Target, a bacterial DUF503 domain-containing protein: MLVGVLQLDLNIYQVASLKGKRAVVRKILGRLRNRFPVSAAEVGLYDSWQRAALGFSVVAVERGQIEALFEKIEAEIEGSGLADLGERRAEILSF

Starting antibody Fv: VH: EVQLVESGGGVVQPGGSLRLSCAASGFTINEYHMHWVRQAPGKGLEWVSVISAFAGITYYADSVKGRFSISRDDSKNSLYLQMNSLRTEDTALYYCAKFDQSYREIRINYNSGLAVWGQGTTVTVSS VL: QSVLTQPPSASGTPGQRVTISCSGSSSKIGGSGINWYQQLPGTAPKLLIYSNNNRPSGVPDRFSGSKSGTSASLAISGLQSEDEADYYCAAKVFPRRVVFGGGTKLTVL

The two are predicted to dock like this:
Amino acid sequence: MLVGVLQLDLNIYQVASLKGKRAVVRKILGRLRNRFPVSAAEVGLYDSWQRAALGFSVVAVERGQIEALFEKIEAEIEGSGLADLGERRAEILSF
Amino acid sequence: EVQLVESGGGVVQPGGSLRLSCAASGFTINEYHMHWVRQAPGKGLEWVSVISAFAGITYYADSVKGRFSISRDDSKNSLYLQMNSLRTEDTALYYCAKFDQSYREIRINYNSGLAVWGQGTTVTVSS
Amino acid sequence: QSVLTQPPSASGTPGQRVTISCSGSSSKIGGSGINWYQQLPGTAPKLLIYSNNNRPSGVPDRFSGSKSGTSASLAISGLQSEDEADYYCAAKVFPRRVVFGGGTKLTVL
Repeated sequence: MLVGVLQLDLNIYQVASLKGKRAVVRKILGRLRNRFPVSAAEVGLYDSWQRAALGFSVVAVERGQIEALFEKIEAEIEGSGLADLGERRAEILSF
Repeated sequence: EVQLVESGGGVVQPGGSLRLSCAASGFTINEYHMHWVRQAPGKGLEWVSVISAFAGITYYADSVKGRFSISRDDSKNSLYLQMNSLRTEDTALYYCAKFDQSYREIRINYNSGLAVWGQGTTVTVSS
Repeated sequence: QSVLTQPPSASGTPGQRVTISCSGSSSKIGGSGINWYQQLPGTAPKLLIYSNNNRPSGVPDRFSGSKSGTSASLAISGLQSEDEADYYCAAKVFPRRVVFGGGTKLTVL
């Protein structure tokens, strides 16, 4: 059994408040949870108006399934027009 | 040694087609975002297309969208650009280029650059 | 058309410090990492600076990059005759597109 873990640092565009940033983050997470079989949450940068850190996890049998899924999540975020990607941290663990 | 070698350029009439190839060595092509960039004679660099690492997601410049198709063959470790409905403004030297970091690295900065380039292959579109 | 604006030319004499500017017309440039490429005559571009101010291995430390707001700069200290080349800035534009500046031809006098 493989477990994939992904953390993405986002740059959030065109927000004027922390409340506005949190609304964008909720929209992104809702969209991702609806489309992809992952656990997803905001995991850091809570006090920044312009940045957020999102975390994801998934179980799979093959490494390639996890690698492709994570790229699709990243593409969905970028395609939303709501945020851009900064730093990516990813590991695939064997259990 | 990391290398990219382009081929398949040539002379073609407007409306014609060409397929460019880029052979990669010294690295596994599907671990990297791979790009095509072109340069018209005496002009600057113009980004053309990208294919993402493992998922193979593709994006195109507006000037070529619908006419050009990027692809790769992981078993041959090669990148391709299928160019259809060619126009005189597509005349250029076409480079393939590799994003700096492998998608298998634990940490990636998406704002990094294109670290390895081939020498290019020339496409001339004229009547 | 480029959203990144560079002067079309620059010049200096050997030993001088020369800067080449790169400015964007959008807020995306303010949040993006700027890359710089050197293109010697008749050769492929070479990544010179990535993510505003990082040098790849093998690039001399007389090349440096900086960014302030929507403007970025490439600086070349101790200018040498072999630095005569075209220089391009570039930025990522989502989704996963790259935009190049128009290029600056540097002449060493």

The site spanned an acidic helix (E67, E71, E74, E78) and a neighboring strand running through D84 to E91. CDR-H2 sat against the helix, CDR-H3 reached both elements, and CDR-L3 lay near E78 and D84. Below, H: and L: mark heavy- and light-chain residues, numbered sequentially along each chain, and unprefixed residues belong to the target. Every structure and outcome here was computed, not measured. The starting Fv served as the reference until a design outranked it.

The first design was L:P95→Q in CDR-L3, where the proline rested against E78. Predicted binding remained comparable, and the reference was unchanged. The glutamine only grazed E78 and G79, which suggested that the proline's contact was worth little on its own.

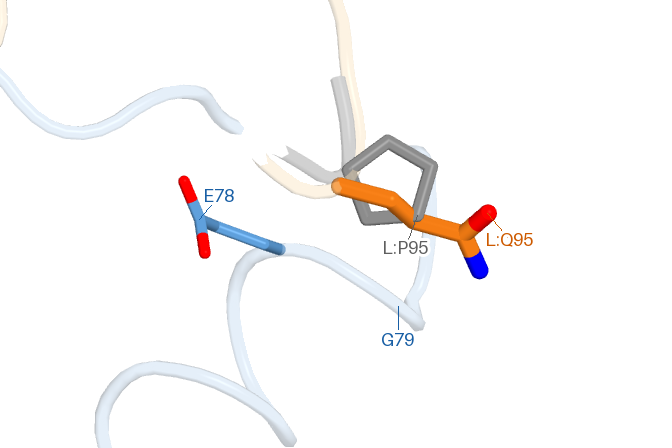
L:P95→Q near E78 and G79, with the old side chain gray, the new one orange and target residues blue. Here and below, any dashes link polar atoms that lie close in one sampled model; a bond that most other predictions lack is treated as absent in the text.

H:F54→I changed a CDR-H2 residue that leaned on E67 and hydrogen-bonded to E71 through its backbone. The modelled interaction was reinforced, and this became the reference. Isoleucine kept both contacts, while H:Y103 gained a hydrogen bond to the E71 backbone and L:P95 slipped off E78. A smaller, branched side chain may have let the loops settle better against the helix.

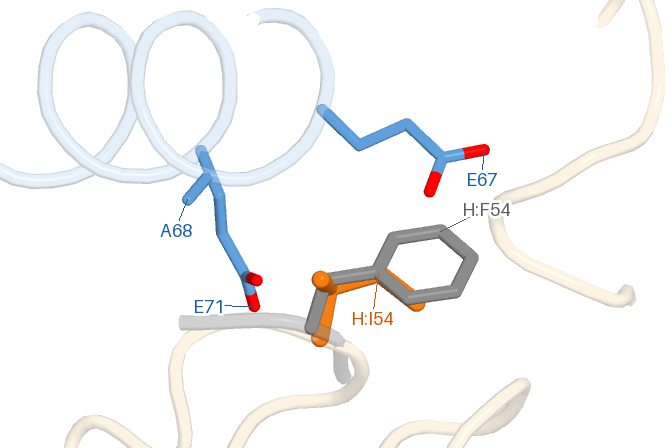
H:F54→I beside E67, A68 and E71.

H:Y103→H + H:I106→L altered CDR-H3. The tyrosine lay against E71, E74 and R88 and hydrogen-bonded to each, while the isoleucine touched E91 and paired backbone to backbone with A90. The changes sharply decreased predicted affinity and were dropped. Leucine preserved the isoleucine's contacts, but histidine merely rested on R88. The lost bridge between helix and strand was the likelier cause, although the two mutations were not separated.

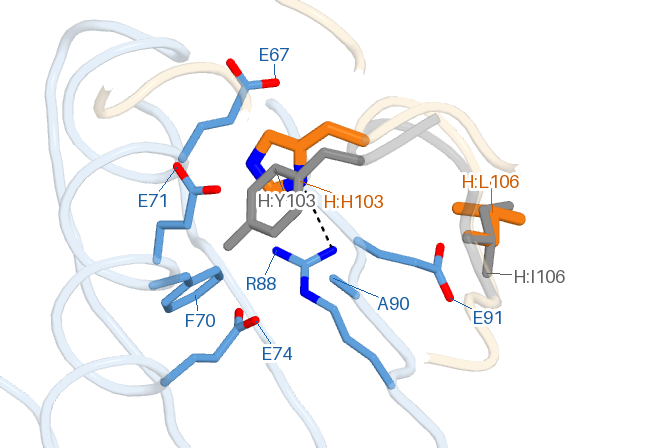
H:Y103→H + H:I106→L among E67, F70, E71, E74, R88, A90 and E91.

H:R107→Y replaced a CDR-H3 arginine that lay against R89, bringing two positive charges together. Given this mutation, the model expected improved binding, and the design became the reference. Tyrosine stayed against R89 and added a hydrogen bond to it. Aromatic rings are good partners for arginine, so the gain plausibly came from trading repulsion for a compatible contact.

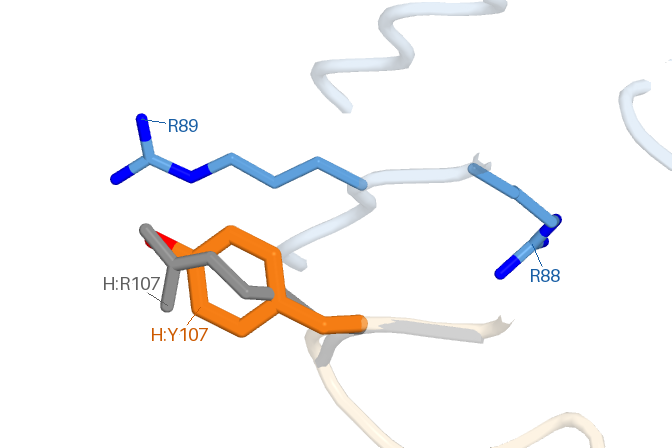
H:R107→Y alongside R88 and R89.

In H:I106→V + H:N111→L, the isoleucine was again the one at A90 and E91, and the CDR-H3 asparagine just brushed L85 and G86. Predicted binding deteriorated, so neither mutation was kept. Valine retained the isoleucine's contacts, and leucine remained marginal near N11, L85 and G86. Elsewhere, L:P95 regained E78, but L:K92 lost its hydrogen bond to the L85 backbone. That loss may have mattered, though it could not be assigned to either mutation.

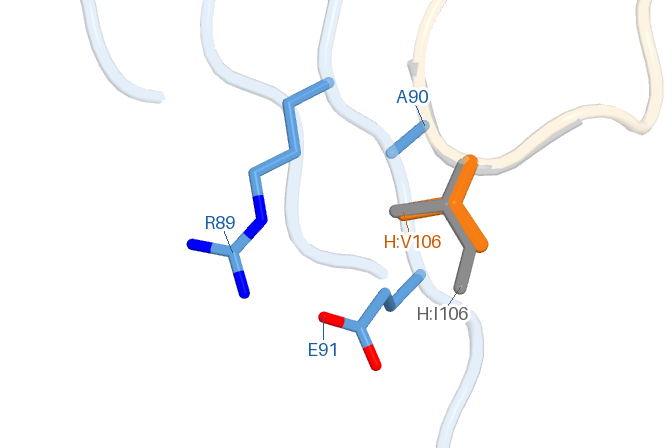
H:I106→V next to R89, A90 and E91.

H:H33→Y + L:F94→S combined a CDR-H1 histidine that skimmed E71 with a CDR-L3 phenylalanine lying against Y13, E78 and D84. The pair reinforced the computed interaction, and both were carried into the new reference. Serine hydrogen-bonded to D84, as suits a small hydroxyl beside a carboxylate. Tyrosine still only skimmed E71, but H:S52 closed in on E71, H:A55 on K72 and L:P95 on E78. Either mutation, or both, could have produced the gain.

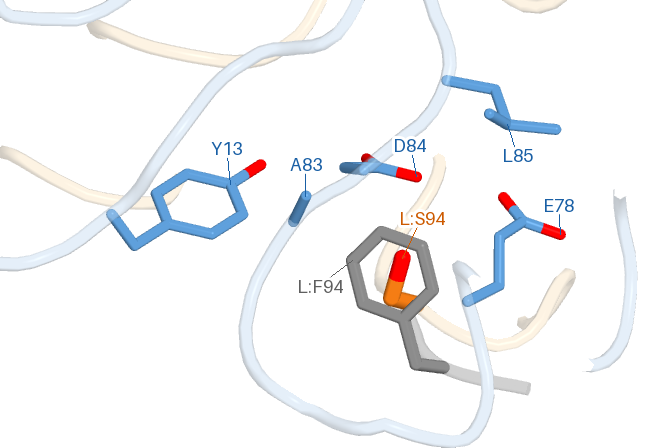
L:F94→S near Y13, E78, A83, D84 and L85.

H:Y103→P removed the tyrosine that by now touched E67, E71, E74 and R88 and hydrogen-bonded to the latter three. The change decreased predicted affinity, and the tyrosine stayed. Proline offered only a backbone hydrogen bond to R88. Like histidine, it lacked the reach and hydroxyl that apparently tied helix and strand together, and this time no second mutation clouded the result.

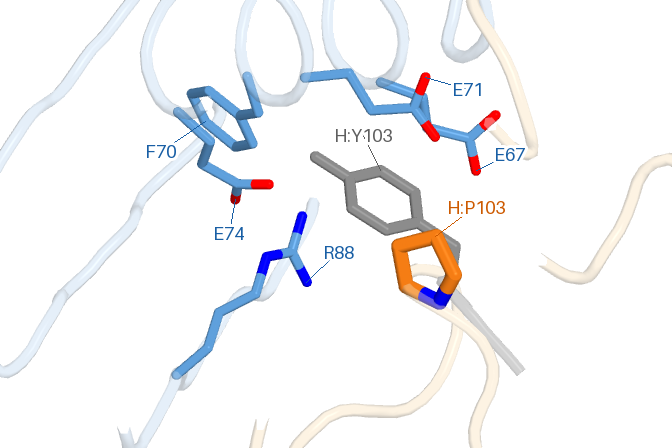
H:Y103→P among E67, F70, E71, E74 and R88.

L:S27→D changed a CDR-L1 serine in glancing contact with Y13. The model expected essentially unaltered binding, and the reference stood. Aspartate only brushed Y13 and Q14, probably too far out on the rim for its charge to count.

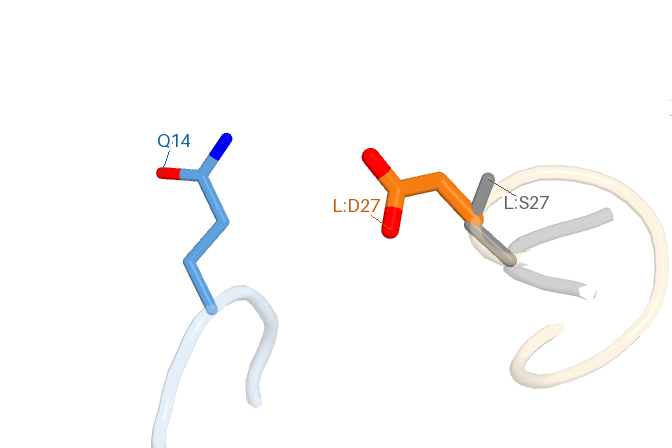
L:S27→D near Q14.

H:Y110→F took the hydroxyl off a CDR-H3 tyrosine that hydrogen-bonded to E74, nestled against E74, L85 and R88, and paired its backbone with G86. Computed binding remained comparable, so the reference kept tyrosine. Phenylalanine lost the bond to E74 but held the ring contacts and backbone pairing, and also lay against G86. The hydroxyl therefore seemed dispensable.

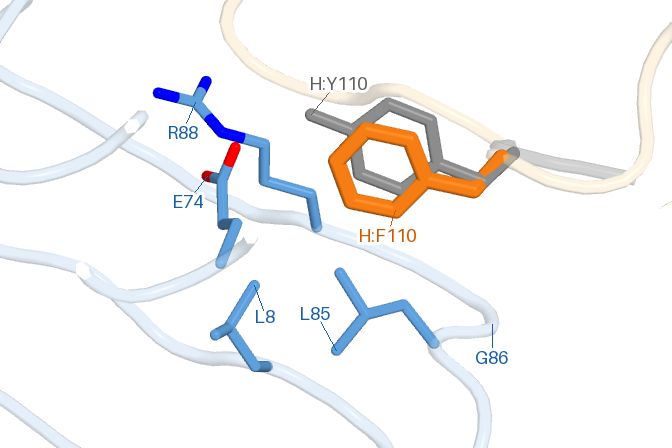
H:Y110→F with L8, E74, L85, G86 and R88.

H:I57→T + H:Y110→T shortened that same tyrosine along with a CDR-H2 isoleucine resting on K72. The modelled interaction was severely undermined, and the design was discarded. H:T57 made no lasting contact, H:T110 scarcely reached R88, the G86 pairing vanished, and H:Y103 let go of E71. Since phenylalanine had been tolerated, losing the ring at H:110 was a likely cause, but the lost K72 contact may have contributed.

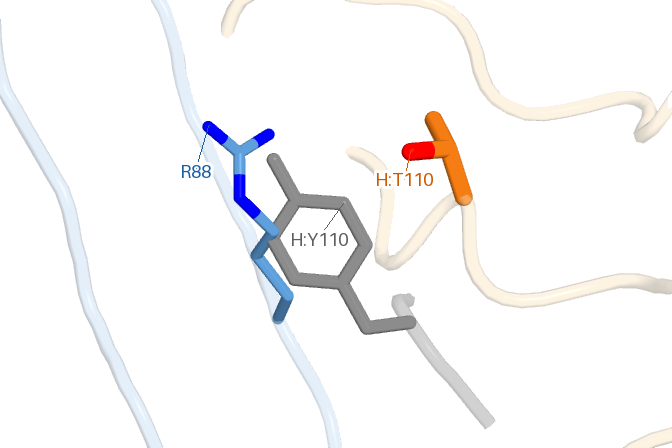
H:Y110→T near R88, with the old binder superimposed on the new pose.

H:Y103→H + H:Y107→L replaced both the tyrosine bridging helix and strand and the one hydrogen-bonded to R89. Together they decreased predicted affinity, and neither was adopted. Histidine touched E71 and hydrogen-bonded to R88 but no longer reached E67 or E74. Leucine lay against R89 without a hydrogen bond, and H:A53 lost its backbone bond to E71. This fit the earlier losses at H:103, leaving the leucine's share uncertain.

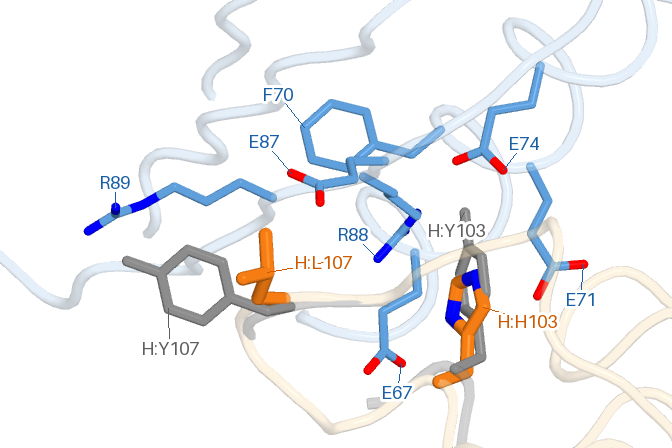
H:Y103→H + H:Y107→L with E67, F70, E71, E74, E87, R88 and R89.

H:I54→V trimmed the isoleucine that sat against E67 and A68 with its backbone bonded to E71. The model expected about the same binding, and isoleucine was retained. Valine reproduced all of those contacts, consistent with this spot favoring a compact, branched side chain over the original phenylalanine.

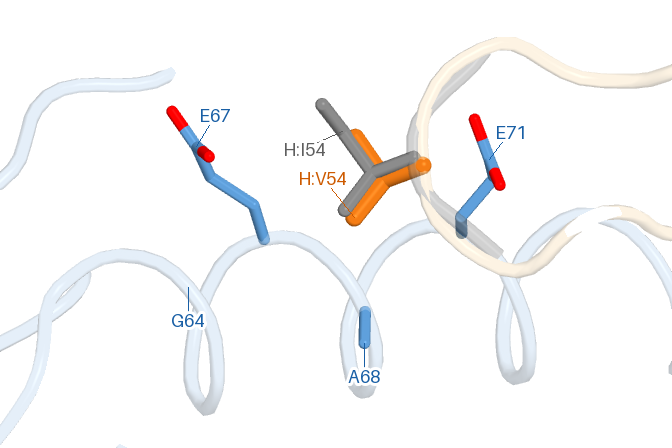
H:I54→V beside G64, E67, A68 and E71.

H:Y33→N replaced the CDR-H1 tyrosine that made only light contact with E71. Predicted binding deteriorated, so the reference was unchanged. Asparagine had no persistent target contact, and although L:R96 gained a salt bridge to E71, H:S52 loosened against E71 and both H:A55 and H:I57 left K72. The tyrosine may have worked indirectly by bracing CDR-H2, which would also fit the contacts that appeared when it replaced histidine.

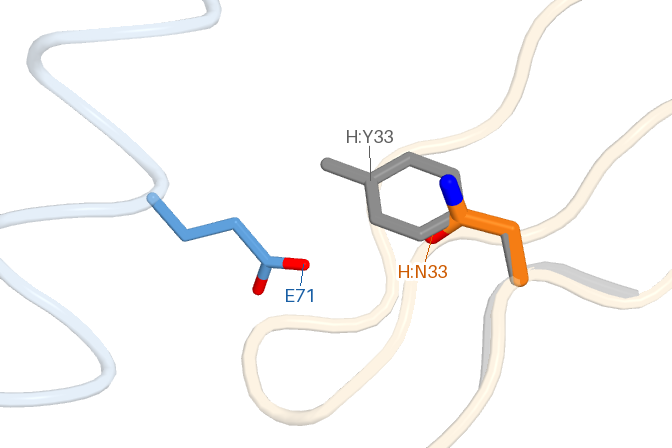
H:Y33→N near E71.

H:S112→G + L:P95→K changed a CDR-H3 serine with no stable target contact and the proline resting on E78. The computed interaction was badly undermined, and both were dropped. Glycine made no contact either, lysine lay against G79 instead of forming a salt bridge with E78, and CDR-H2 lost some contact with A68, E71 and K72. Glutamine had been tolerated at L:95, so loss of the proline alone was an unlikely explanation. Glycine may have loosened CDR-H3, or lysine may have fit poorly, but the contacts did not settle it.

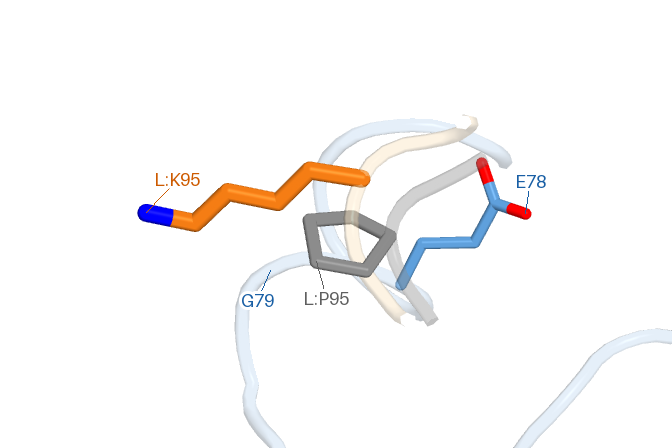
L:P95→K near E78 and G79.

H:I106→P revisited the isoleucine that touched E91 and paired with the A90 backbone. The change did not appreciably alter predicted affinity, and the reference stood. Proline gave up E91 but kept the A90 bond, as leucine and valine had. This position appeared to work mainly through its backbone, which pointed toward the accompanying mutations in the earlier paired designs.

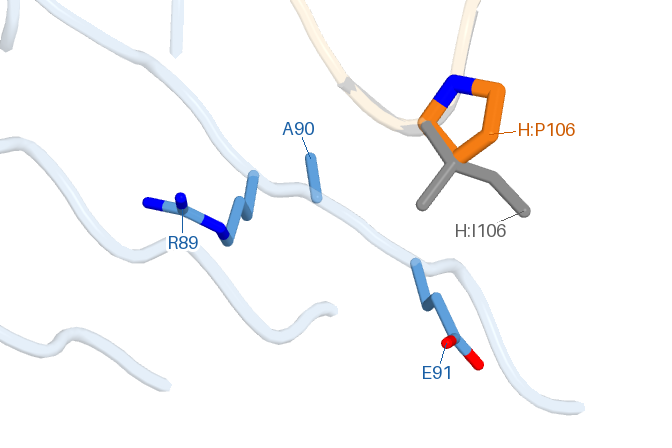
H:I106→P next to R89, A90 and E91.

L:S94→L replaced the serine hydrogen-bonded to D84. The model expected similar binding, so serine stayed. Leucine traded the hydrogen bond for contact with E78, G81, A83 and D84. The site seemed to accept either a small polar or a medium aliphatic side chain, so that bond was probably not essential.

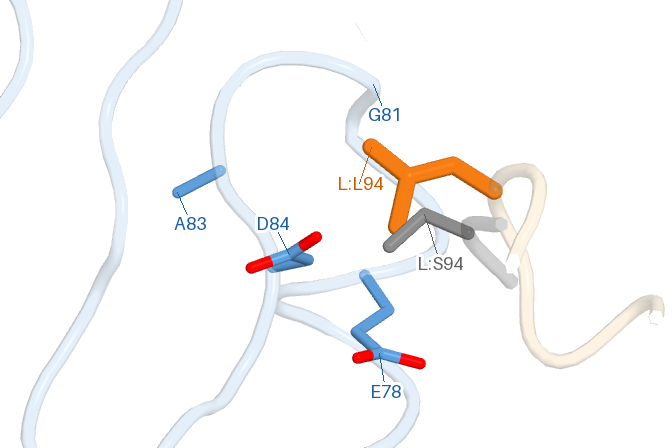
L:S94→L among E78, G81, A83 and D84.

The best design overall carried H:H33→Y + H:F54→I + H:R107→Y + L:F94→S. Its predicted binding was far better than that of the starting Fv, and its interface was modelled with confidence.

Final sequence: VH: EVQLVESGGGVVQPGGSLRLSCAASGFTINEYYMHWVRQAPGKGLEWVSVISAIAGITYYADSVKGRFSISRDDSKNSLYLQMNSLRTEDTALYYCAKFDQSYREIYINYNSGLAVWGQGTTVTVSS VL: QSVLTQPPSASGTPGQRVTISCSGSSSKIGGSGINWYQQLPGTAPKLLIYSNNNRPSGVPDRFSGSKSGTSASLAISGLQSEDEADYYCAAKVSPRRVVFGGGTKLTVL

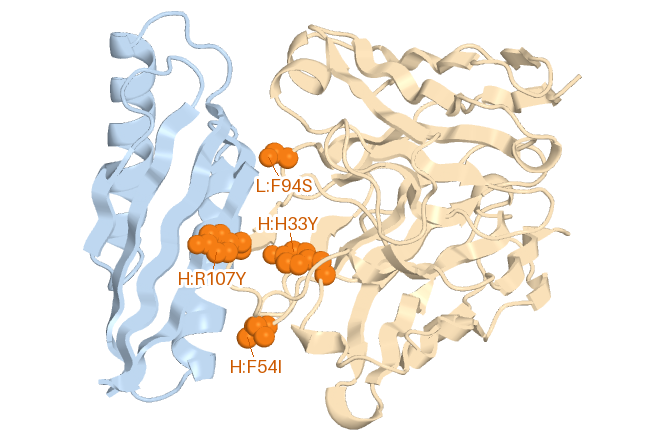
The final complex, with the target pale blue, the binder pale orange and side chains that differ from the start shown as orange spheres.

For this target, the predictions favored a CDR-H3 that gripped helix and strand together. That meant tyrosine at H:103, spanning E71, E74 and R88, an aromatic ring at H:110, with or without its hydroxyl, and tyrosine rather than arginine at H:107, facing R89. Backbone pairing of H:106, H:108 and H:110 with A90, R88 and G86 ran along the strand, and the side chain at H:106 seemed to matter little.

On the helix, the predictions favored isoleucine or valine at H:54, within a CDR-H2 hydrogen-bonded to E71, and tyrosine at H:33 as a likely support. The best design also kept H:I57 against K72 and placed positive charges opposite acids: H:R104 at E67, L:K92 at E78 and D84, and L:R96 at E78, though those charges were never varied. Serine and leucine served about equally at L:94.

The things to avoid were shorter side chains at H:103, asparagine at H:33 and a positive charge beside R89. Threonines at H:57 and H:110, leucine at H:111, and glycine at H:112 with lysine at L:95 were also disfavored, but only as parts of paired mutations.